Side-chain replacements in a minibinder against a DUF4375 domain-containing protein

The starting design was a 68-residue, three-helix minibinder that lay against a largely helical, arginine-rich surface of its target, a DUF4375 domain-containing protein. Nothing was measured at the bench: all structures and effects on binding were computational predictions.

Target sequence: MPKKATTTDAELILKLYDLRRETEMRKARNWWGNEFWPQSADDLIRIATSFGSQENAWLRQVAGYWDMAASLVLRGALSEELFLEPGNSGELFFTFAKVEPYVQEFREKMQSPEAFVNIERLVTKTEQTRERFARMKERIAAFQKRRADVAKAS

Starting binder sequence: SVNFGLNLTTNQKLLAFFYADFAEEEGEEDAIKEFVQFFDLEDLSPETAKQVFDQMVEQGREFLASVQ

The binder's first helix set nonpolar side chains against target Phe94, Met136 and Phe143, and acidic ones against target Arg135, Arg139 and Arg146. Its second helix ran past target Pro86 and Gly87, the following loop reached target Tyr17 and Arg21, and its third helix touched target Val150. Each candidate was made from, and compared with, the working design, meaning the best obtained up to that point. Replacements always refer to the binder.

The first candidate, N3D, altered a loop asparagine that had no stable contact with the target. Predicted affinity was essentially unchanged. The aspartate found no partner either, and the replacement was set aside.

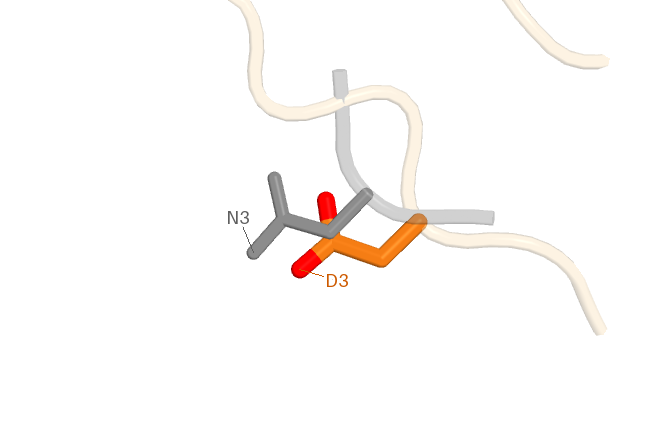
N3D, with the old side chain in gray and the new in orange; target residues, blue in other close-ups, are too distant to appear. Here and below, any dashes link polar atoms that lie close in one sampled model; the description keeps to bonds found in a majority of the models.

F17D replaced a first-helix phenylalanine that rested against target Arg146. The candidate scored level with the working design and was not kept. Asp17 formed a salt bridge with that arginine, but binder Leu14 lost contact with it, so gains and losses may have cancelled.

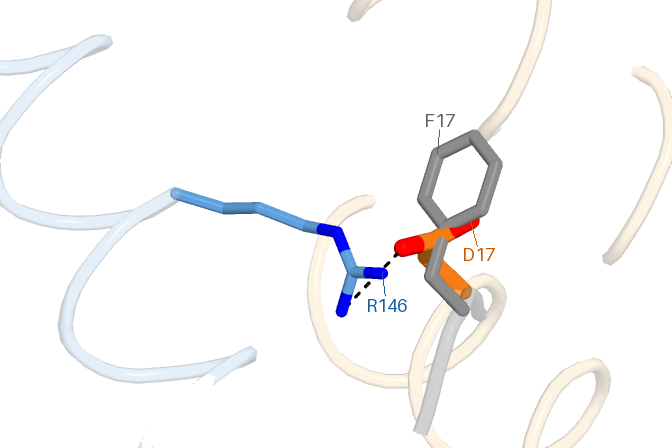
F17D beside target Arg146.

In N11M, methionine replaced a first-helix asparagine that hydrogen-bonded to the backbone of target Asn34 and touched target Phe143. Predicted binding stayed about the same, and Asn11 remained. The methionine lay against target Asn34, Phe143 and Arg147, perhaps compensating through packing for the missing hydrogen bond.

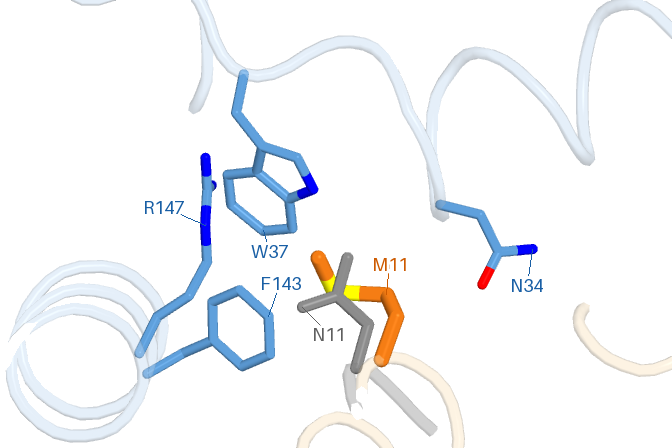
N11M with target Asn34, Trp37, Phe143 and Arg147.

F17D/F38S combined the aspartate near target Arg146 with replacement of a second-helix phenylalanine lying over target Gly33. The pair scored about as well as the working design and was not retained. The salt bridge reappeared, while Ser38 only grazed the target. Binder Leu15 and Phe39 gained contacts, but the second helix lost its hydrogen bonds to target Gly87, suggesting another even exchange.

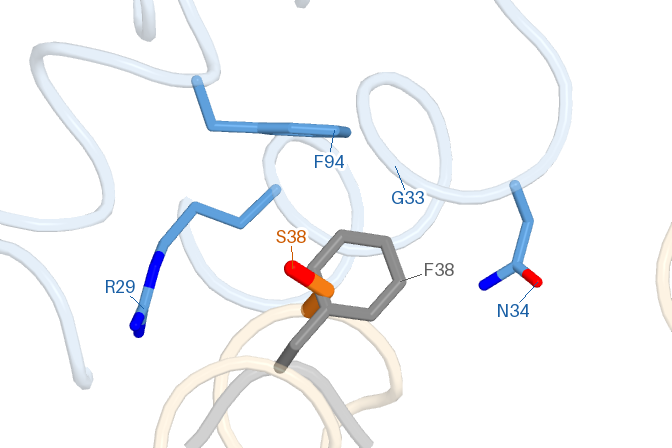
F38S with target Arg29, Gly33, Asn34 and Phe94.

L15Y changed a first-helix leucine that met target Phe143. Predicted affinity decreased, so leucine stayed. The candidate could not be placed reliably on the target; a bulky ring may be hard to accommodate here.

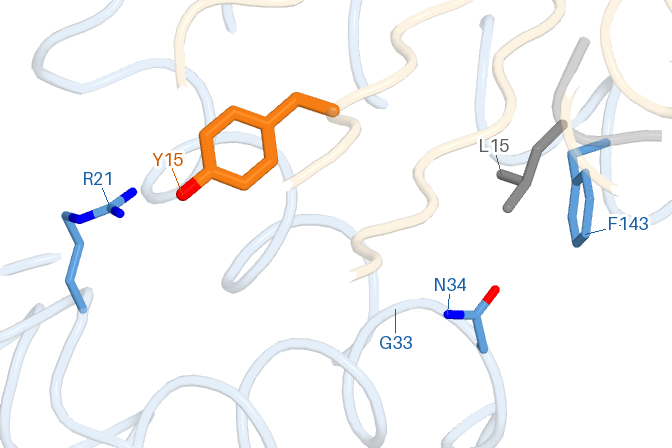
L15Y superimposed on the earlier design's pose, with target Arg21, Gly33, Asn34 and Phe143.

Q37N shortened a second-helix glutamine that touched target Gly87 and hydrogen-bonded to its backbone. The candidate was predicted to bind about equally well and was not adopted. Its placement was too uncertain to show whether the shorter amide kept that bond.

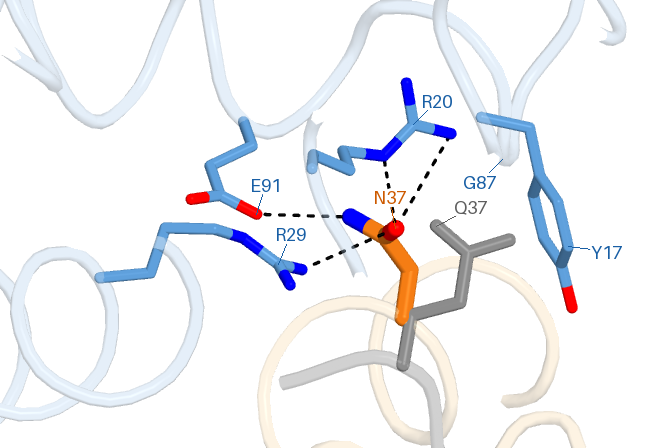
Q37N with target Tyr17, Arg20, Arg29, Gly87 and Glu91.

F18Y/F22E changed two first-helix rings: Phe18, against target Phe94, Met136 and Arg139, and Phe22, against the same arginine. This candidate scored below the working design and was dropped. No dependable binding arrangement emerged. Added polarity may have disturbed the packing, although the two effects could not be separated.

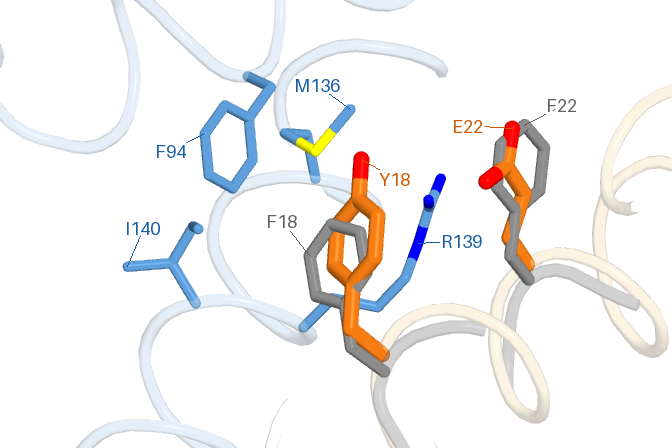
F18Y/F22E with target Phe94, Met136, Arg139 and Ile140.

D30I put isoleucine in place of a second-helix aspartate next to target Pro86. There was no appreciable change in predicted affinity, and Asp30 stayed. Isoleucine touched the same proline, suggesting that this contact did not depend on charge.

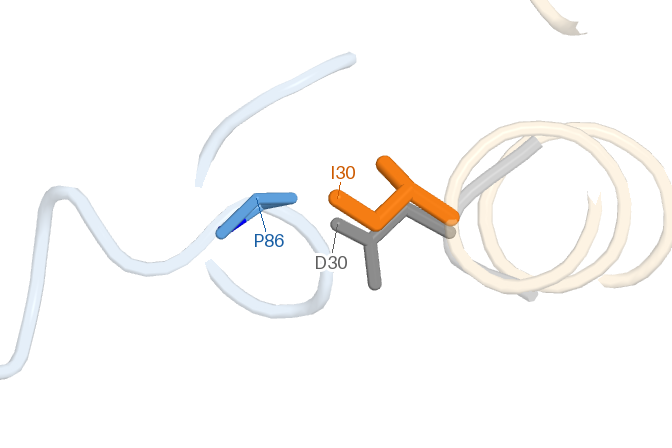
D30I beside target Pro86.

F17L exchanged the phenylalanine on target Arg146 for leucine. Predicted affinity increased greatly, and the candidate became the working design. Leu17 still met Arg146, now joined by binder Leu64. Binder Leu15 and Glu25 gained packing against target Asn34 and Arg139, respectively, while binder Leu14 left target Val150. A compact nonpolar side chain may have let the helices settle more favorably than either the ring or aspartate allowed.

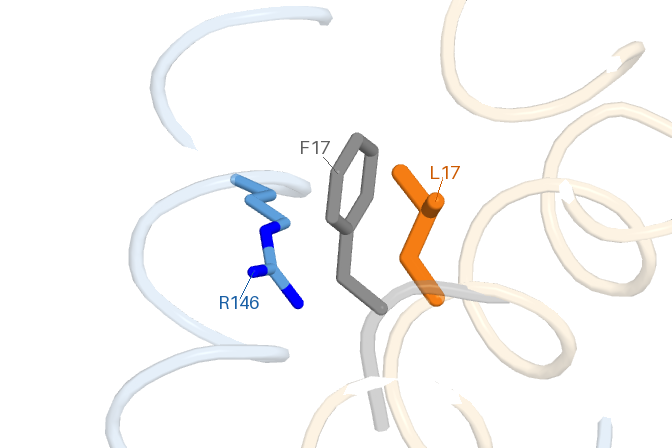
F17L beside target Arg146.

F22I replaced the ring lying along target Arg139. The candidate was predicted to bind worse and was discarded. Ile22 still reached the arginine, but binder Asp21 and Glu25 no longer packed against it, and binder Phe18 lost target Ile140. The broad ring probably supported the surrounding contacts better than a branched side chain.

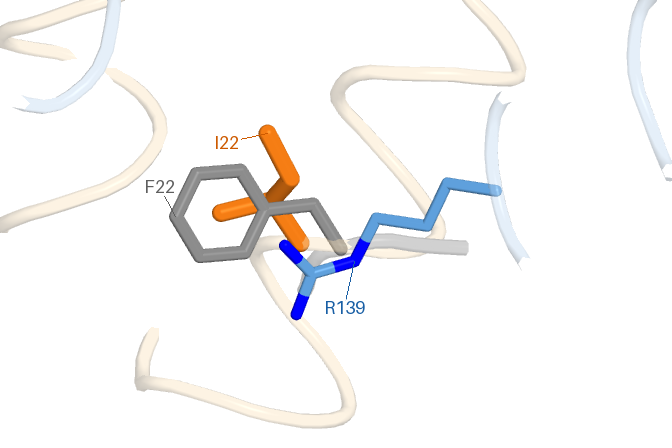
F22I beside target Arg139.

L64H altered the third-helix leucine that now touched target Arg146. It scored on a par with the working design and was not carried forward. His64 kept that contact and hydrogen-bonded to target Asp149, while binder Leu14 and Val67 reached target Val150 and Ala153, respectively. The separation of binder Phe18 from target Ile140 may have offset these gains.

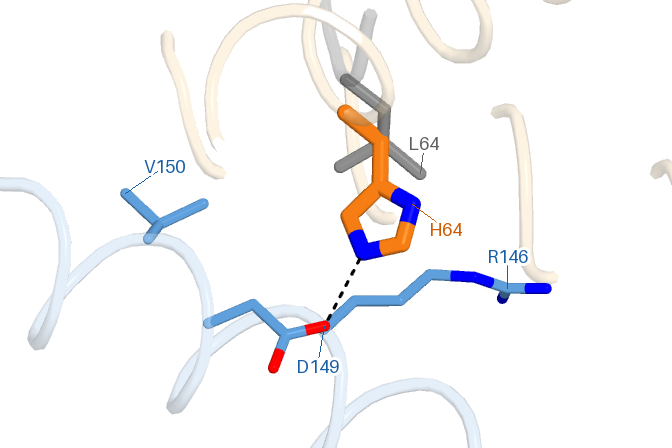
L64H with target Arg146, Asp149 and Val150.

L64Y placed tyrosine at the same site beside target Arg146. Predicted affinity was higher, and the replacement joined F17L in the working design. Tyr64 kept the arginine contact and reproduced the gains seen with histidine, but also packed against target Asp149, with no loss at target Ile140. The longer ring plausibly combined packing and hydrogen bonding more effectively.

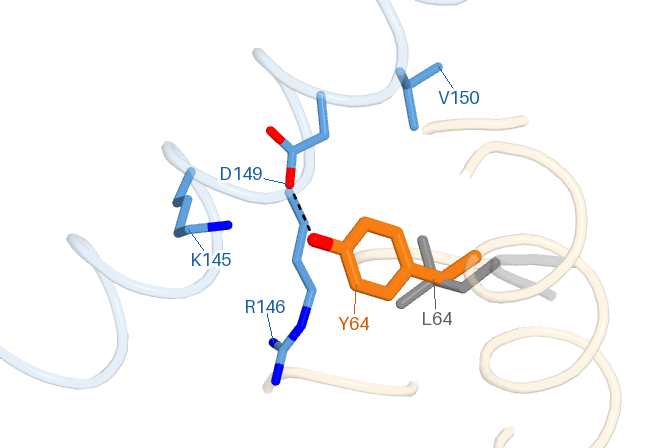
L64Y with target Lys145, Arg146, Asp149 and Val150.

L14F/L17W enlarged Leu14, which sat among target Phe143, Arg146, Arg147 and Val150, and Leu17, which also met Arg146. The candidate scored far below the working design, and both leucines were kept. Its position on the target was unresolved. Crowding was a plausible cause, but could not be assigned to either ring alone.

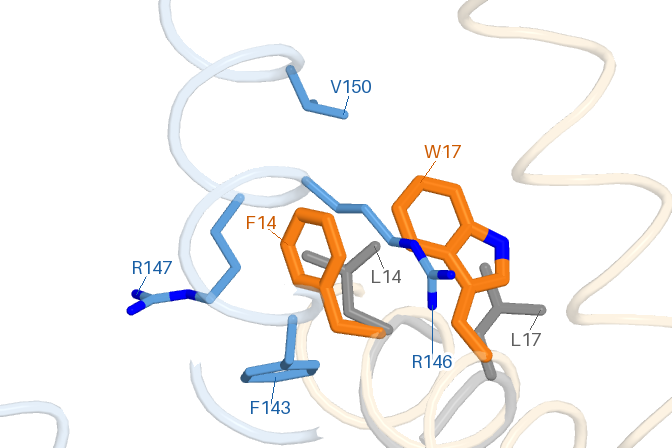
L14F/L17W with target Phe143, Arg146, Arg147 and Val150.

Q12S shortened a first-helix glutamine that only brushed target Asn34. Predicted affinity was lower, and Gln12 was retained. Serine made no persistent target contact, and so small a difference in contacts did not explain the result.

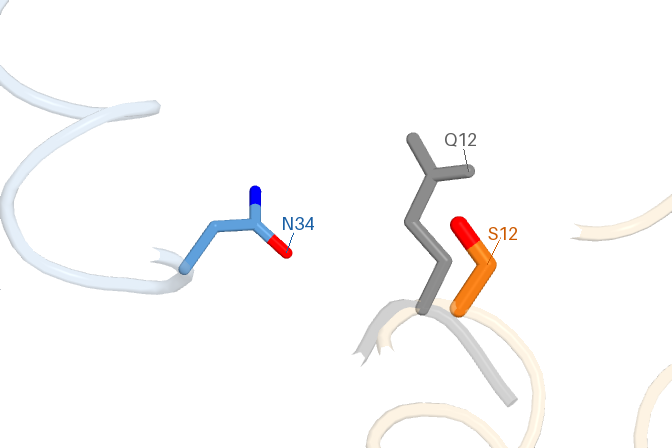
Q12S beside target Asn34.

F18M/F38V replaced Phe18, then against target Phe94, Met136, Arg139 and Ile140, and Phe38, against target Asn30 and Gly33. The candidate was predicted to bind better, and both replacements entered the working design. Met18 kept its predecessor's partners except Met136, while Val38 met target Glu91 and Phe94. Among other shifts, binder Thr9 gained a hydrogen bond to target Asn34, and binder Leu15 traded that asparagine for target Trp37. Smaller nonpolar side chains may have improved the fit around target Phe94, though neither was tested alone.

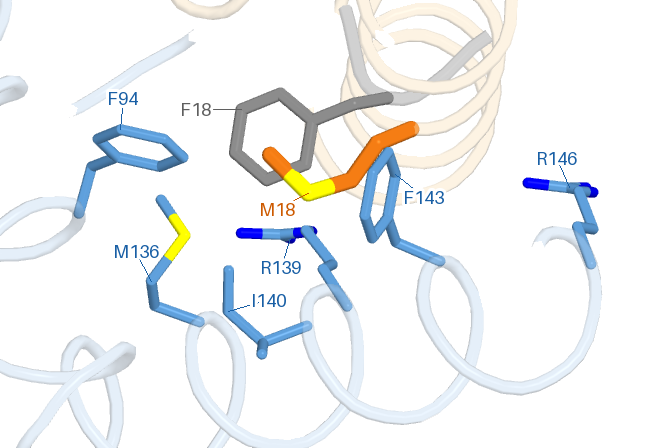
F18M with target Phe94, Met136, Arg139, Ile140, Phe143 and Arg146.

L15W enlarged the leucine now nestled among target Trp37, Phe94 and Phe143. Predicted affinity decreased, and the candidate was set aside. Trp15 touched target Gly33, Asn34 and Phe94, giving up Trp37 and Phe143, and binder Thr9 lost its hydrogen bond. Together with L15Y, this suggested a site better shaped for leucine than for a large ring.

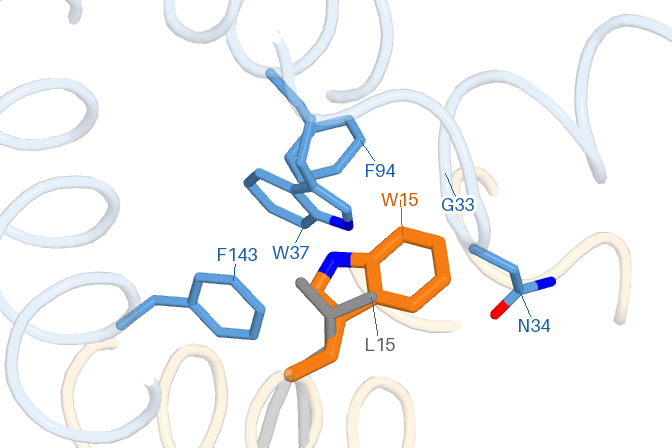
L15W with target Gly33, Asn34, Trp37, Phe94 and Phe143.

Q37Y/E42Q changed two polar binder residues. Gln37 by then hydrogen-bonded to the target backbone at Gly87, Asn88, Gly90 and Glu91, while loop residue Glu42 touched target Tyr17 and formed salt bridges with target Arg20 and Arg29. The pair was predicted to bind far worse and was not kept. Tyr37 hydrogen-bonded to target Arg20 but held only Gly87 of that backbone stretch, and Gln42 kept the Tyr17 contact without the salt bridges. Either loss, or both, could have been responsible.

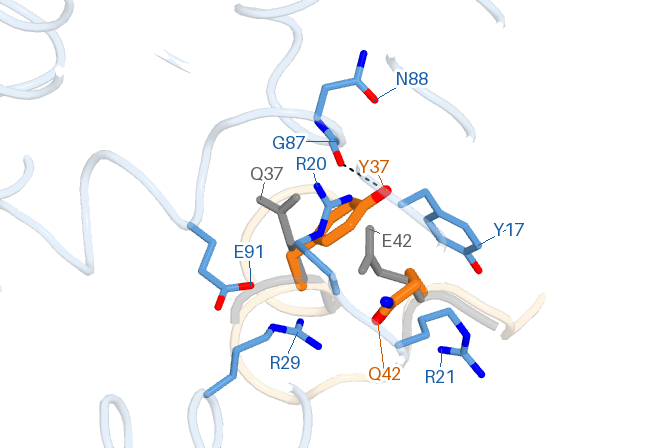
Q37Y/E42Q with target Tyr17, Arg20, Arg21, Arg29, Gly87, Asn88 and Glu91.

N11F/L17F introduced phenylalanine for both the asparagine bonded to the backbone of target Asn34 and the leucine on target Arg146. A large decrease in predicted affinity followed, leaving the working design as it was. Phe11 touched target Asn34, Trp37, Phe143 and Arg147, but the hydrogen bonds from binder positions 9 and 11 disappeared. Phe17 still met Arg146. Reversing F17L probably contributed, although its share was not isolated.

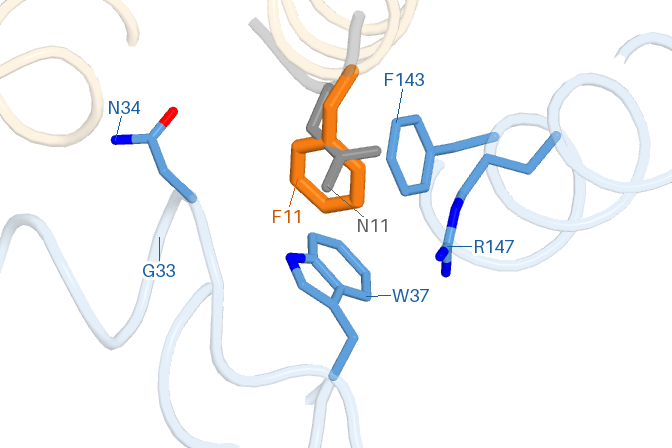
N11F with target Gly33, Asn34, Trp37, Phe143 and Arg147.

V67L lengthened a third-helix valine that lay against target Val150 and Ala153. The candidate scored much the same as the working design, and valine stayed. Leucine kept both partners and binder Thr10 reached Val150, while binder Asp43 lost packing against target Arg21. This edge of the interface appeared to tolerate either side chain.

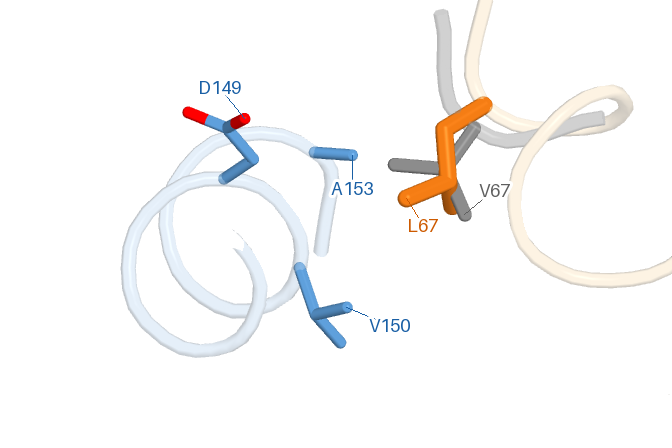
V67L with target Asp149, Val150 and Ala153.

The best design overall carried F17L/F18M/F38V/L64Y. It was predicted to bind far better than the starting design, and its interface was modelled with confidence.

Final binder sequence: SVNFGLNLTTNQKLLALMYADFAEEEGEEDAIKEFVQVFDLEDLSPETAKQVFDQMVEQGREFYASVQ

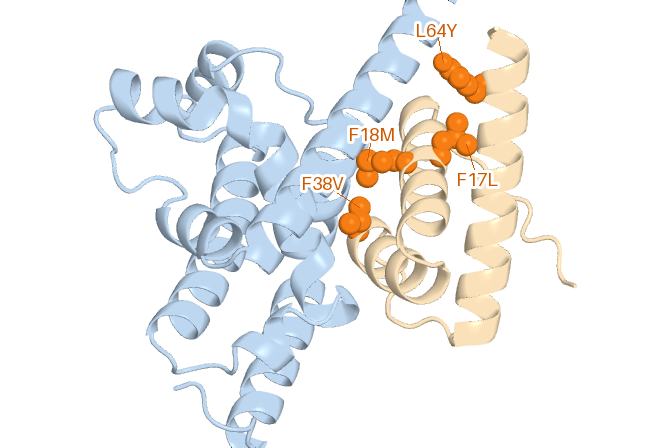
The whole final complex, with the target in pale blue, the binder in pale orange and side chains that differ from the start as orange spheres.

The predictions favored a binder with moderately sized nonpolar side chains at the center of its interface. Binder Leu14 and Leu17 lay along the target helix bearing Phe143 and Arg146, Leu15 fitted among target Trp37, Phe94 and Phe143, and Met18 and Val38, favored as a pair, met target Phe94. Rings were preferred at binder positions 22 and 64, where they could lie against arginine side chains: phenylalanine on target Arg139, and tyrosine on target Arg146 with a hydrogen bond to Asp149.

Around this center, the favored design offered hydrogen-bonding groups and negative charge. Binder Thr9 and Asn11 engaged target Asn34, and binder Gln37 bonded to the target backbone around Gly87 to Glu91. Binder Asp21, Glu25, Glu26 and Glu34 paired with target arginines from Arg132 to Arg146, and binder Asp40, Glu42 and Asp43 with those from Arg20 to Arg29, although none of these acids was varied alone. Binder positions 3, 30 and 67 tolerated the replacements tried.

The predictions argued against large rings at binder position 15, phenylalanine rather than leucine at 17, isoleucine at 22 and serine at 12. They also disfavored paired aromatic replacements at 14 and 17 or at 11 and 17, added polarity at 18 and 22 together, and the joint loss of Gln37 and Glu42. An extra salt bridge or hydrogen bond did not by itself ensure higher predicted affinity, which seemed to depend as much on the neighboring packing.